# Reading an antibody interface with a bacterial FeoA domain

Our target is a bacterial FeoA domain-containing protein.

Here is its sequence: MPLTKLETGGKARIAELSGERRYLSRITSIGLNVGCEIEMMQNVKSCPLLVYGRDTMIALNRAESDHILVEVL

And here is our starting antibody Fv, with each chain numbered sequentially: VH: QVQLVQSGAEVKKPGSSVKVSCKASGYTSDNNFIHWVRQAPGQGLEWMGIIDISDGDTYYNQRFKGRVTITADESTSTAYMELSSLRSEDTAVYYCARGDDDETALPYWGQGTLVTVSS VL: DIVMTQTPLSLSVTPGQPASISCRSSQSVMLDEKTDQLHWYLQKPGQSPQLLIYKASNRASGVPDRFSGSGSGTDFTLKISRVEAEDVGVYYCMQNGLAPLTFGQGTKLEIK

Backbone model:
Amino acid sequence: MPLTKLETGGKARIAELSGERRYLSRITSIGLNVGCEIEMMQNVKSCPLLVYGRDTMIALNRAESDHILVEVL
Amino acid sequence: QVQLVQSGAEVKKPGSSVKVSCKASGYTSDNNFIHWVRQAPGQGLEWMGIIDISDGDTYYNQRFKGRVTITADESTSTAYMELSSLRSEDTAVYYCARGDDDETALPYWGQGTLVTVSS
Amino acid sequence: DIVMTQTPLSLSVTPGQPASISCRSSQSVMLDEKTDQLHWYLQKPGQSPQLLIYKASNRASGVPDRFSGSGSGTDFTLKISRVEAEDVGVYYCMQNGLAPLTFGQGTKLEIK
Repeated sequence: MPLTKLETGGKARIAELSGERRYLSRITSIGLNVGCEIEMMQNVKSCPLLVYGRDTMIALNRAESDHILVEVL
Repeated sequence: QVQLVQSGAEVKKPGSSVKVSCKASGYTSDNNFIHWVRQAPGQGLEWMGIIDISDGDTYYNQRFKGRVTITADESTSTAYMELSSLRSEDTAVYYCARGDDDETALPYWGQGTLVTVSS
Repeated sequence: DIVMTQTPLSLSVTPGQPASISCRSSQSVMLDEKTDQLHWYLQKPGQSPQLLIYKASNRASGVPDRFSGSGSGTDFTLKISRVEAEDVGVYYCMQNGLAPLTFGQGTKLEIK
């Protein structure tokens, strides 16, 4: 499912990354690769997504995050 | 043109509730979010919460926990903010505001609704 | 909650002179290591707030080019190159990087 559909407190694993190459390069460089386990820390409309993964908090653009597919754990 | 028109000023007694309406018109964006922001006399702006008119999803500032309820009627494009257990420090102008997309600032503001809480 | 701190809280400016207002956030409001979720508003006396600058540096529609925004991460600046009488009011920064959305305490601009 798209990452944008993961509710606050939800845990998931990144299954697929697609979209613009520059966006994907930035996301993977900070540790969000296929297989990474994450927790959704903030999914509030009008705010970016905040996810916790690889011991770090990452703020993600909502529109571009529709291209990050996850498996709910 | 996007417009946000709010209900008129209200005078309330301590312990009562107030419900302010915000009717949106001229909407052409995918953004269906209405924010509520208040401003006490001579004070700054304080964000109260947000509603997505399309599905009723809400998020509240915890500072108002248990006292604020935000609702919407999608058929009339109207959001409502209800504040209960009113105190004199709740005297403020209450604004609704709307963005253009999920992450934009708030370019559209209602005219404000003065709520006065006095004995 | 992210605390937004504005300096100065009050500013008295001779018409035609520049003005500068600072906003500091207690933590980063940058998203994707690129886009700052920091916005500036002007509230003229007796009016609703109006958007001036969004995402740190973008002027909103209809805002004169004498207004500009800069900064990144936690430190942001609003500049008015030449202050006019219509610019009086209270200026607020606001962040929407972390809920709840929070505003700075405001900077009152007056004409001297």

Every structure and binding effect we discuss comes from computation rather than measurement.

## 1. Heavy D102E and light N96L

We begin with heavy D102E and light N96L, and the design is predicted to bind far worse than the start. Heavy D102, in CDR-H3, has no steady partner, whereas light N96, in CDR-L3, hydrogen bonds to the backbone of target S46. A leucine side chain cannot make that bond. That is a plausible cause, but the new complex cannot be placed reliably, and the longer acid may also contribute.

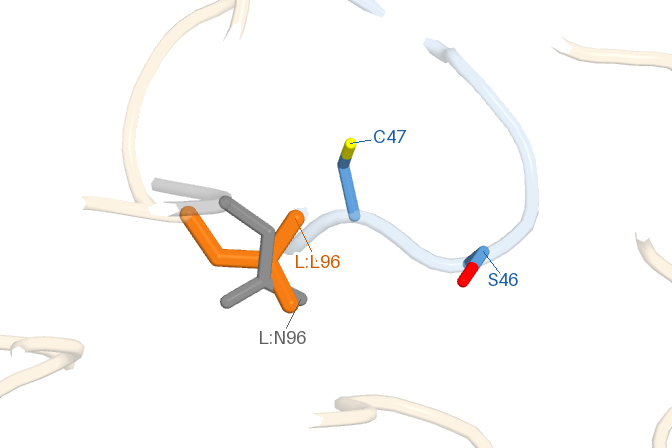
Light N96L beside target S46 and C47, with the old side chain gray, the new one orange and the target residues blue. In every panel, a dashed line is a polar contact in that particular model; only those that persist from model to model count as bonds in the text.

## 2. Heavy I50S and heavy E103I

Pairing heavy I50S with heavy E103I is predicted to impair binding severely. In the start, heavy I50 in CDR-H2 rests against target K45, while heavy E103 in CDR-H3 lies against target R62 and hydrogen bonds to its backbone. Serine offers less packing surface, and isoleucine has no polar group. With no trustworthy pose, we cannot say which matters, and the start remains the current lead.

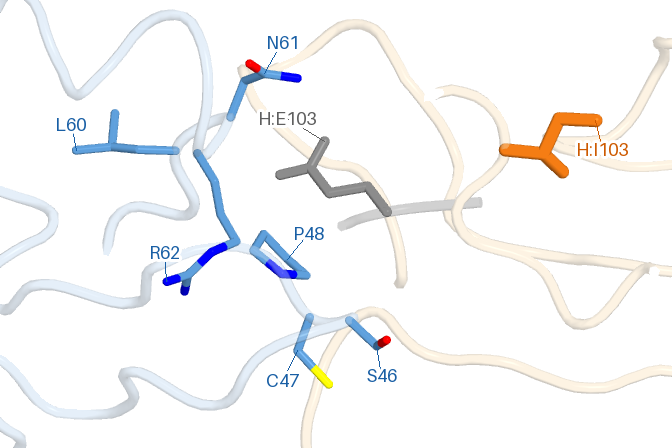
Heavy E103I laid onto the earlier design's pose, near target S46, N61 and R62.

## 3. Light K34D

With light K34D, the design is predicted to bind far better. Light K34, in CDR-L1, holds a positive charge close to another, R26 on a target helix. The aspartate forms no lasting contact, and heavy E103 even loses its packing against target R62. So the gain probably comes from relieving repulsion, and we carry this design forward as the current lead.

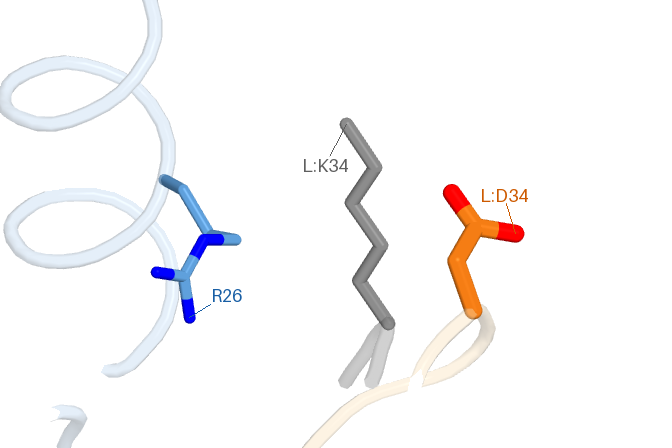
Light K34D with target R26.

## 4. Light D32T and light A99G

Next come light D32T and light A99G, together predicted to impair binding greatly. Light D32, in CDR-L1, only grazes target R26. Light A99, in CDR-L3, touches target V44 and bonds through its backbone to target Q42. Glycine removes the methyl group and may loosen the loop, while threonine removes a negative charge near the arginine. Either could hurt, but the new geometry is uncertain.

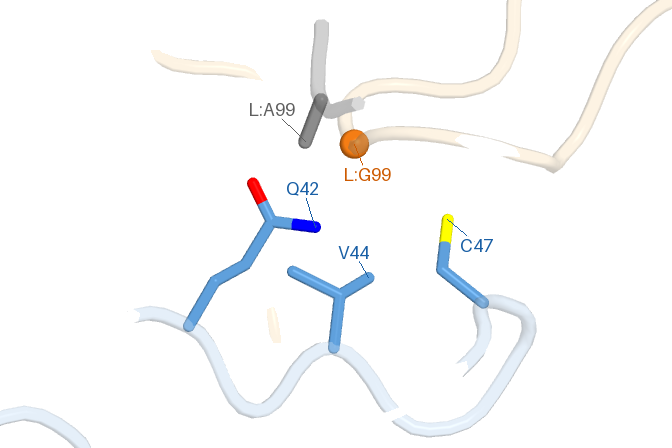
Light A99G with target Q42, V44 and C47.

## 5. Heavy Y59F and light L98H

A design carrying heavy Y59F and light L98H is predicted to bind much worse. Heavy position 59, in CDR-H2, still meets target V44 without its hydroxyl. In CDR-L3, the histidine brushes target Q42 and L50 as the leucine does, and now C47 too. These small differences do not explain so large a loss.

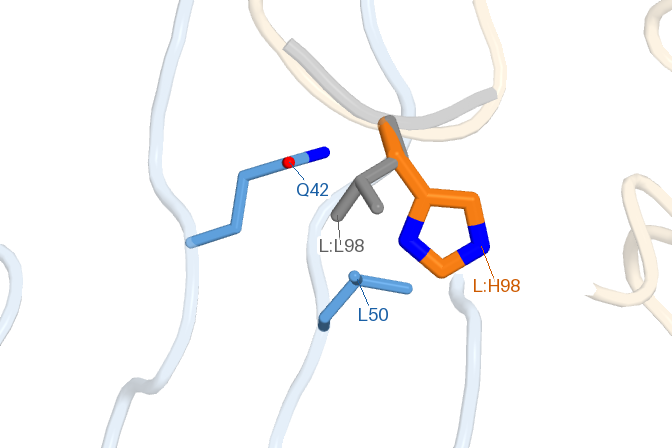
Light L98H near target Q42 and L50.

## 6. Heavy F33L

Heavy F33L leaves predicted binding essentially unchanged. The phenylalanine, in CDR-H1, lies against target K45, and leucine keeps that contact while also reaching target S46. Apparently a smaller hydrophobic side chain can stand in for the ring. The current lead stays as it is.

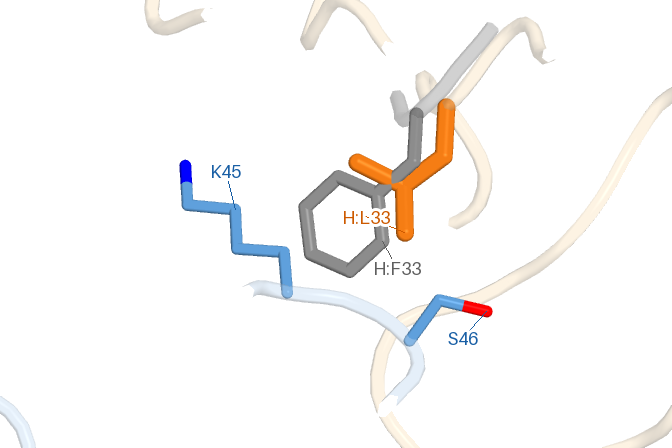
Heavy F33L beside target K45 and S46.

## 7. Heavy Y59M and light L31Y

Now take heavy Y59M with light L31Y, a combination predicted to bind far worse. Heavy Y59 covers target V44, and light L31, in CDR-L1, nestles among target P48, A59, L60 and N61. Tyrosine may be too bulky for that niche, and flexible methionine may replace a flat ring poorly. We have no dependable structure to check either idea.

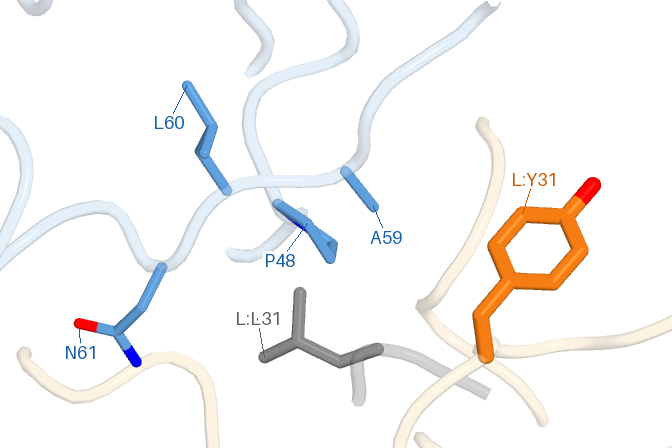
Light L31Y laid onto the earlier design's pose, among target P48, A59, L60 and N61.

## 8. Heavy I50D

On its own, heavy I50D is predicted to impair binding sharply. The isoleucine contacts target K45, so you might expect an acid to suit. But much of a lysine is hydrocarbon, and a short carboxylate is costly to bury unless it reaches the charged tip. That is our likely explanation, though the variant has no reliable pose.

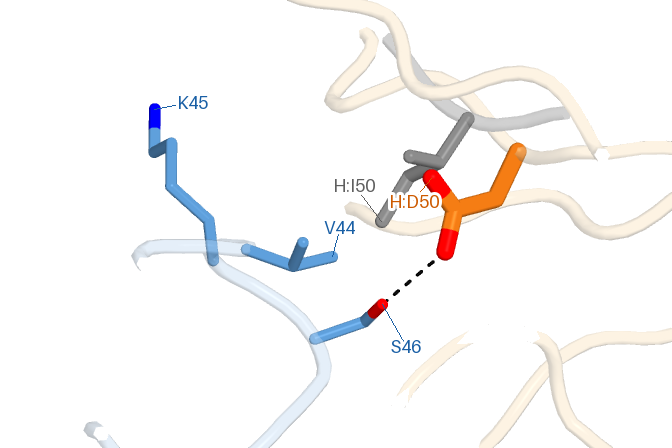
Heavy I50D with target V44, K45 and S46.

## 9. Light N96D

The light N96D design is predicted to bind far worse. Asparagine bonds to the backbone of target S46. Aspartate has nearly the same shape, but it brings a charge and cannot donate a hydrogen bond. Its placement is unresolved, so we can only infer that this position favors a neutral donor.

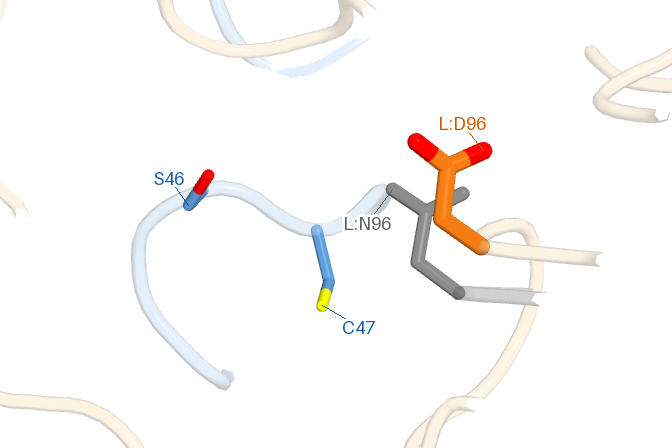
Light N96D beside target S46 and C47.

## 10. Heavy F33D

Heavy F33D is predicted to impair binding by a wide margin. Like the phenylalanine, the aspartate lies against target K45, yet it forms no salt bridge. Since leucine is tolerated here, this position seems to need nonpolar surface. Notice that being near a lysine does not guarantee an acid a partner.

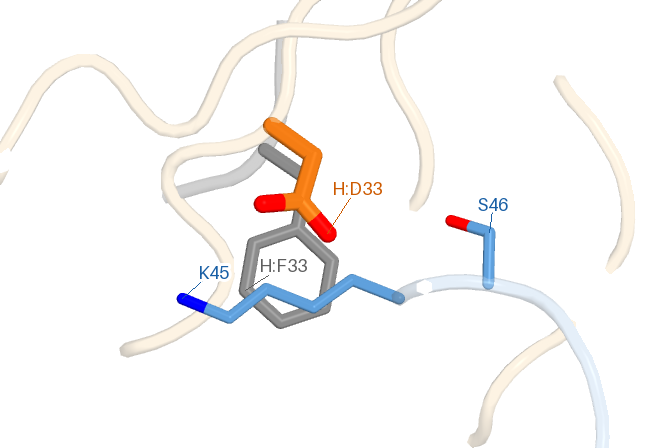
Heavy F33D with target K45 and S46.

## 11. Heavy Y59I and light A99L

Put heavy Y59I together with light A99L, and the design is predicted to bind much worse. In the current lead, both positions touch target V44, and the backbone of light A99 bonds to target Q42. Reshaping both neighbors of the valine may spoil a close fit, although we have neither a credible pose nor a way to separate the substitutions.

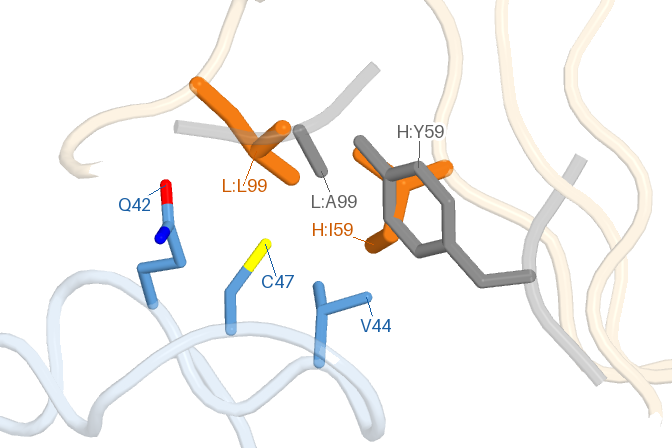
Light A99L and heavy Y59I around target Q42, V44 and C47.

## 12. Heavy F33Y and light A99I

Heavy F33Y and light A99I are jointly predicted to impair binding severely. The first adds a hydroxyl to the ring that meets target K45. The second puts a branched side chain where alanine fits against target V44 and bonds to Q42. Crowding or a buried hydroxyl could be responsible, but the new contacts cannot be read with confidence.

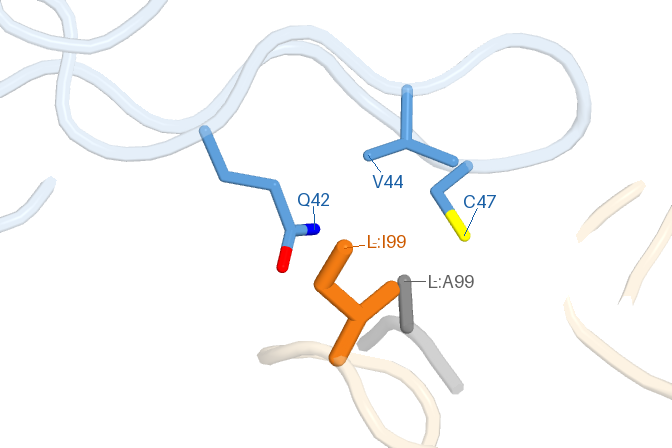
Light A99I near target Q42, V44 and C47.

## 13. Light Q37L

Light Q37L is predicted to improve binding. Before and after, this CDR-L1 position sits against target P48. Proline's ring is largely hydrocarbon, so leucine probably matches it better than a polar amide does. Light L31 loses its contact with target N61, but this design still becomes the current lead, carrying light K34D and Q37L.

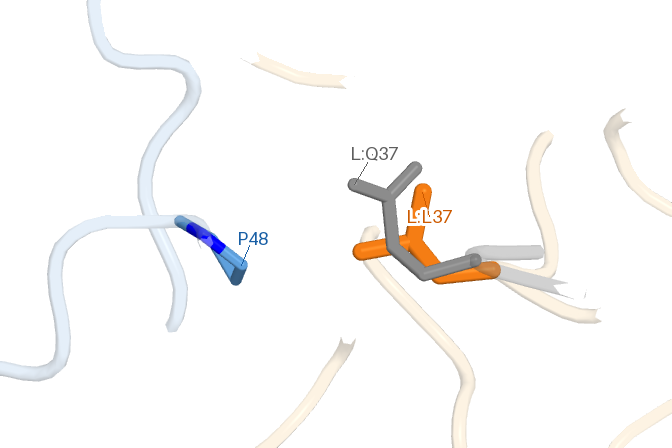
Light Q37L beside target P48.

## 14. Light N96Y

With light N96Y, the design is predicted to bind far worse. Tyrosine hydrogen bonds to target S46 and leans on C47, replacing asparagine's bond to the S46 backbone. Elsewhere, heavy D57 reaches target K45, light L31 regains target N61, and light D32 bonds to target Y23.

But look at what goes. Heavy H35 loses its hydrogen bond to target S46, light G97 loses its backbone bond to target Q42, and heavy I50 leaves target K45. The large ring seems to disturb a central network, and the added contacts apparently do not compensate.

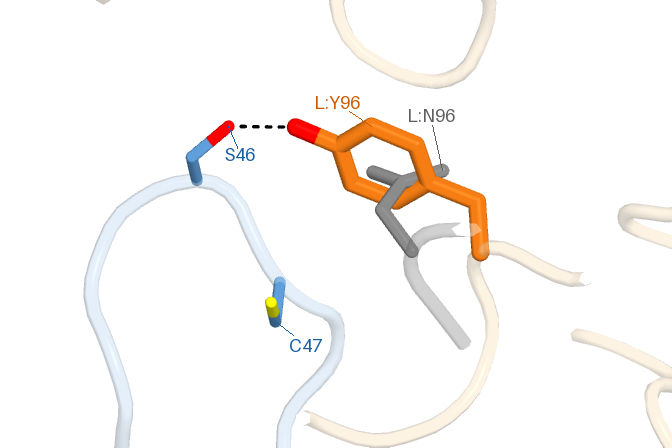
Light N96Y with target S46 and C47.

## 15. Heavy F33L and light G97V

Combining heavy F33L with light G97V gives a design predicted to bind better. The leucine again adds target S46 to its K45 contact, and the valine, in CDR-L3, keeps glycine's backbone bond to target Q42. Meanwhile, target K45 gains heavy D57 as a neighbor and loses heavy I50.

Heavy F33L alone makes little difference in design 6, so perhaps valine steadies the loop. We never see light G97V alone, however, so the credit goes to the pair, and both enter the current lead.

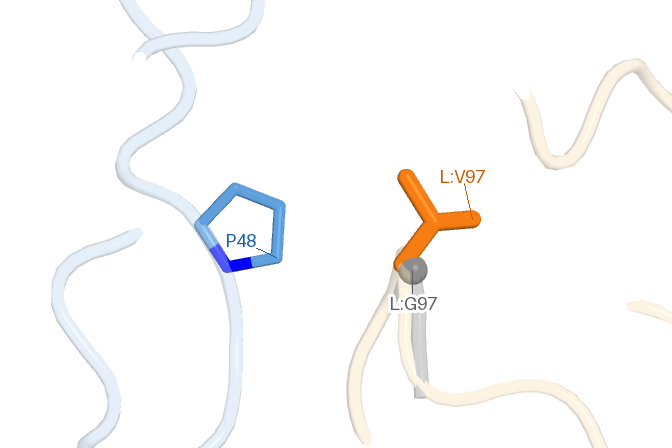
Light G97V near target P48.

## 16. Heavy E103V and light A99Y

Heavy E103V with light A99Y is predicted to impair binding greatly. In the current lead, heavy E103 rests against target N61 and hydrogen bonds to it, whereas valine hardly reaches it. Light Y99 keeps alanine's contacts with target Q42 and V44. Heavy Y59 picks up target K45 and light D32 picks up target R26, but heavy H35 loses its bond to target S46. The lost hydrogen bonds may outweigh the added packing, though we cannot blame either substitution alone.

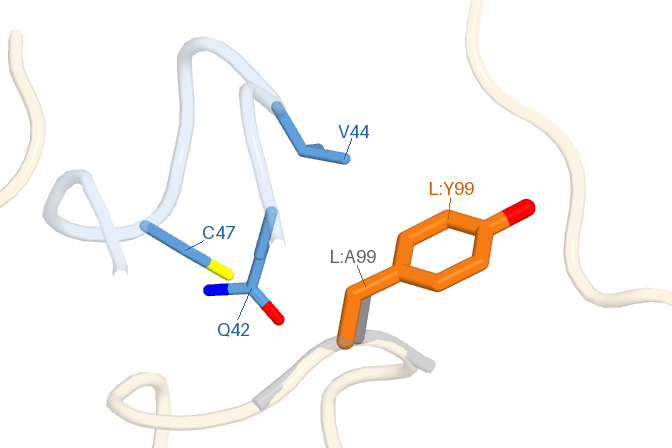
Light A99Y with target Q42, V44 and C47.

## What this target wants

Our best overall is design 15, with heavy F33L and light K34D, Q37L and G97V. It is predicted to bind far better than the start, and its interface is modelled with confidence.

Here is its sequence: VH: QVQLVQSGAEVKKPGSSVKVSCKASGYTSDNNLIHWVRQAPGQGLEWMGIIDISDGDTYYNQRFKGRVTITADESTSTAYMELSSLRSEDTAVYYCARGDDDETALPYWGQGTLVTVSS VL: DIVMTQTPLSLSVTPGQPASISCRSSQSVMLDEDTDLLHWYLQKPGQSPQLLIYKASNRASGVPDRFSGSGSGTDFTLKISRVEAEDVGVYYCMQNVLAPLTFGQGTKLEIK

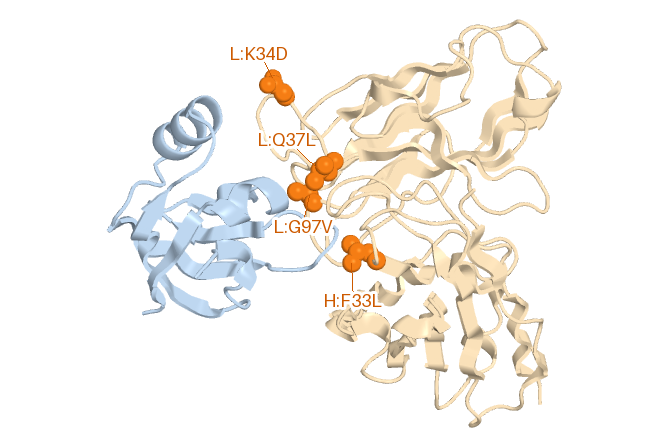
The whole final complex, with the target pale blue, the binder pale orange and the side chains that differ from the start as orange spheres.

So, the predictions favor a binder built around the target loop from V44 to P48. Target K45 takes salt bridges from heavy D52, D55 and D57, with hydrophobic leucine or phenylalanine alongside at heavy 33. Target P48 suits leucines at light 31 and 37, and target V44 is met by heavy Y59 and a small alanine at light 99.

They also favor keeping the hydrogen bonds: heavy H35 and light N96 to target S46, the backbones of light 97 and 99 to target Q42, and heavy E103 to target N61.

What do they disfavor? A positive charge near target R26, aspartate at heavy 33 or 50, and aspartate or tyrosine at light 96. Every design altering heavy 59, heavy 103, light 31 or light 99 is also predicted to bind far worse, though always with a second substitution present. Overall, the predictions favor acids that reach the target lysine's charged tip, compact hydrophobic side chains along the loop, and an undisturbed polar network around target S46.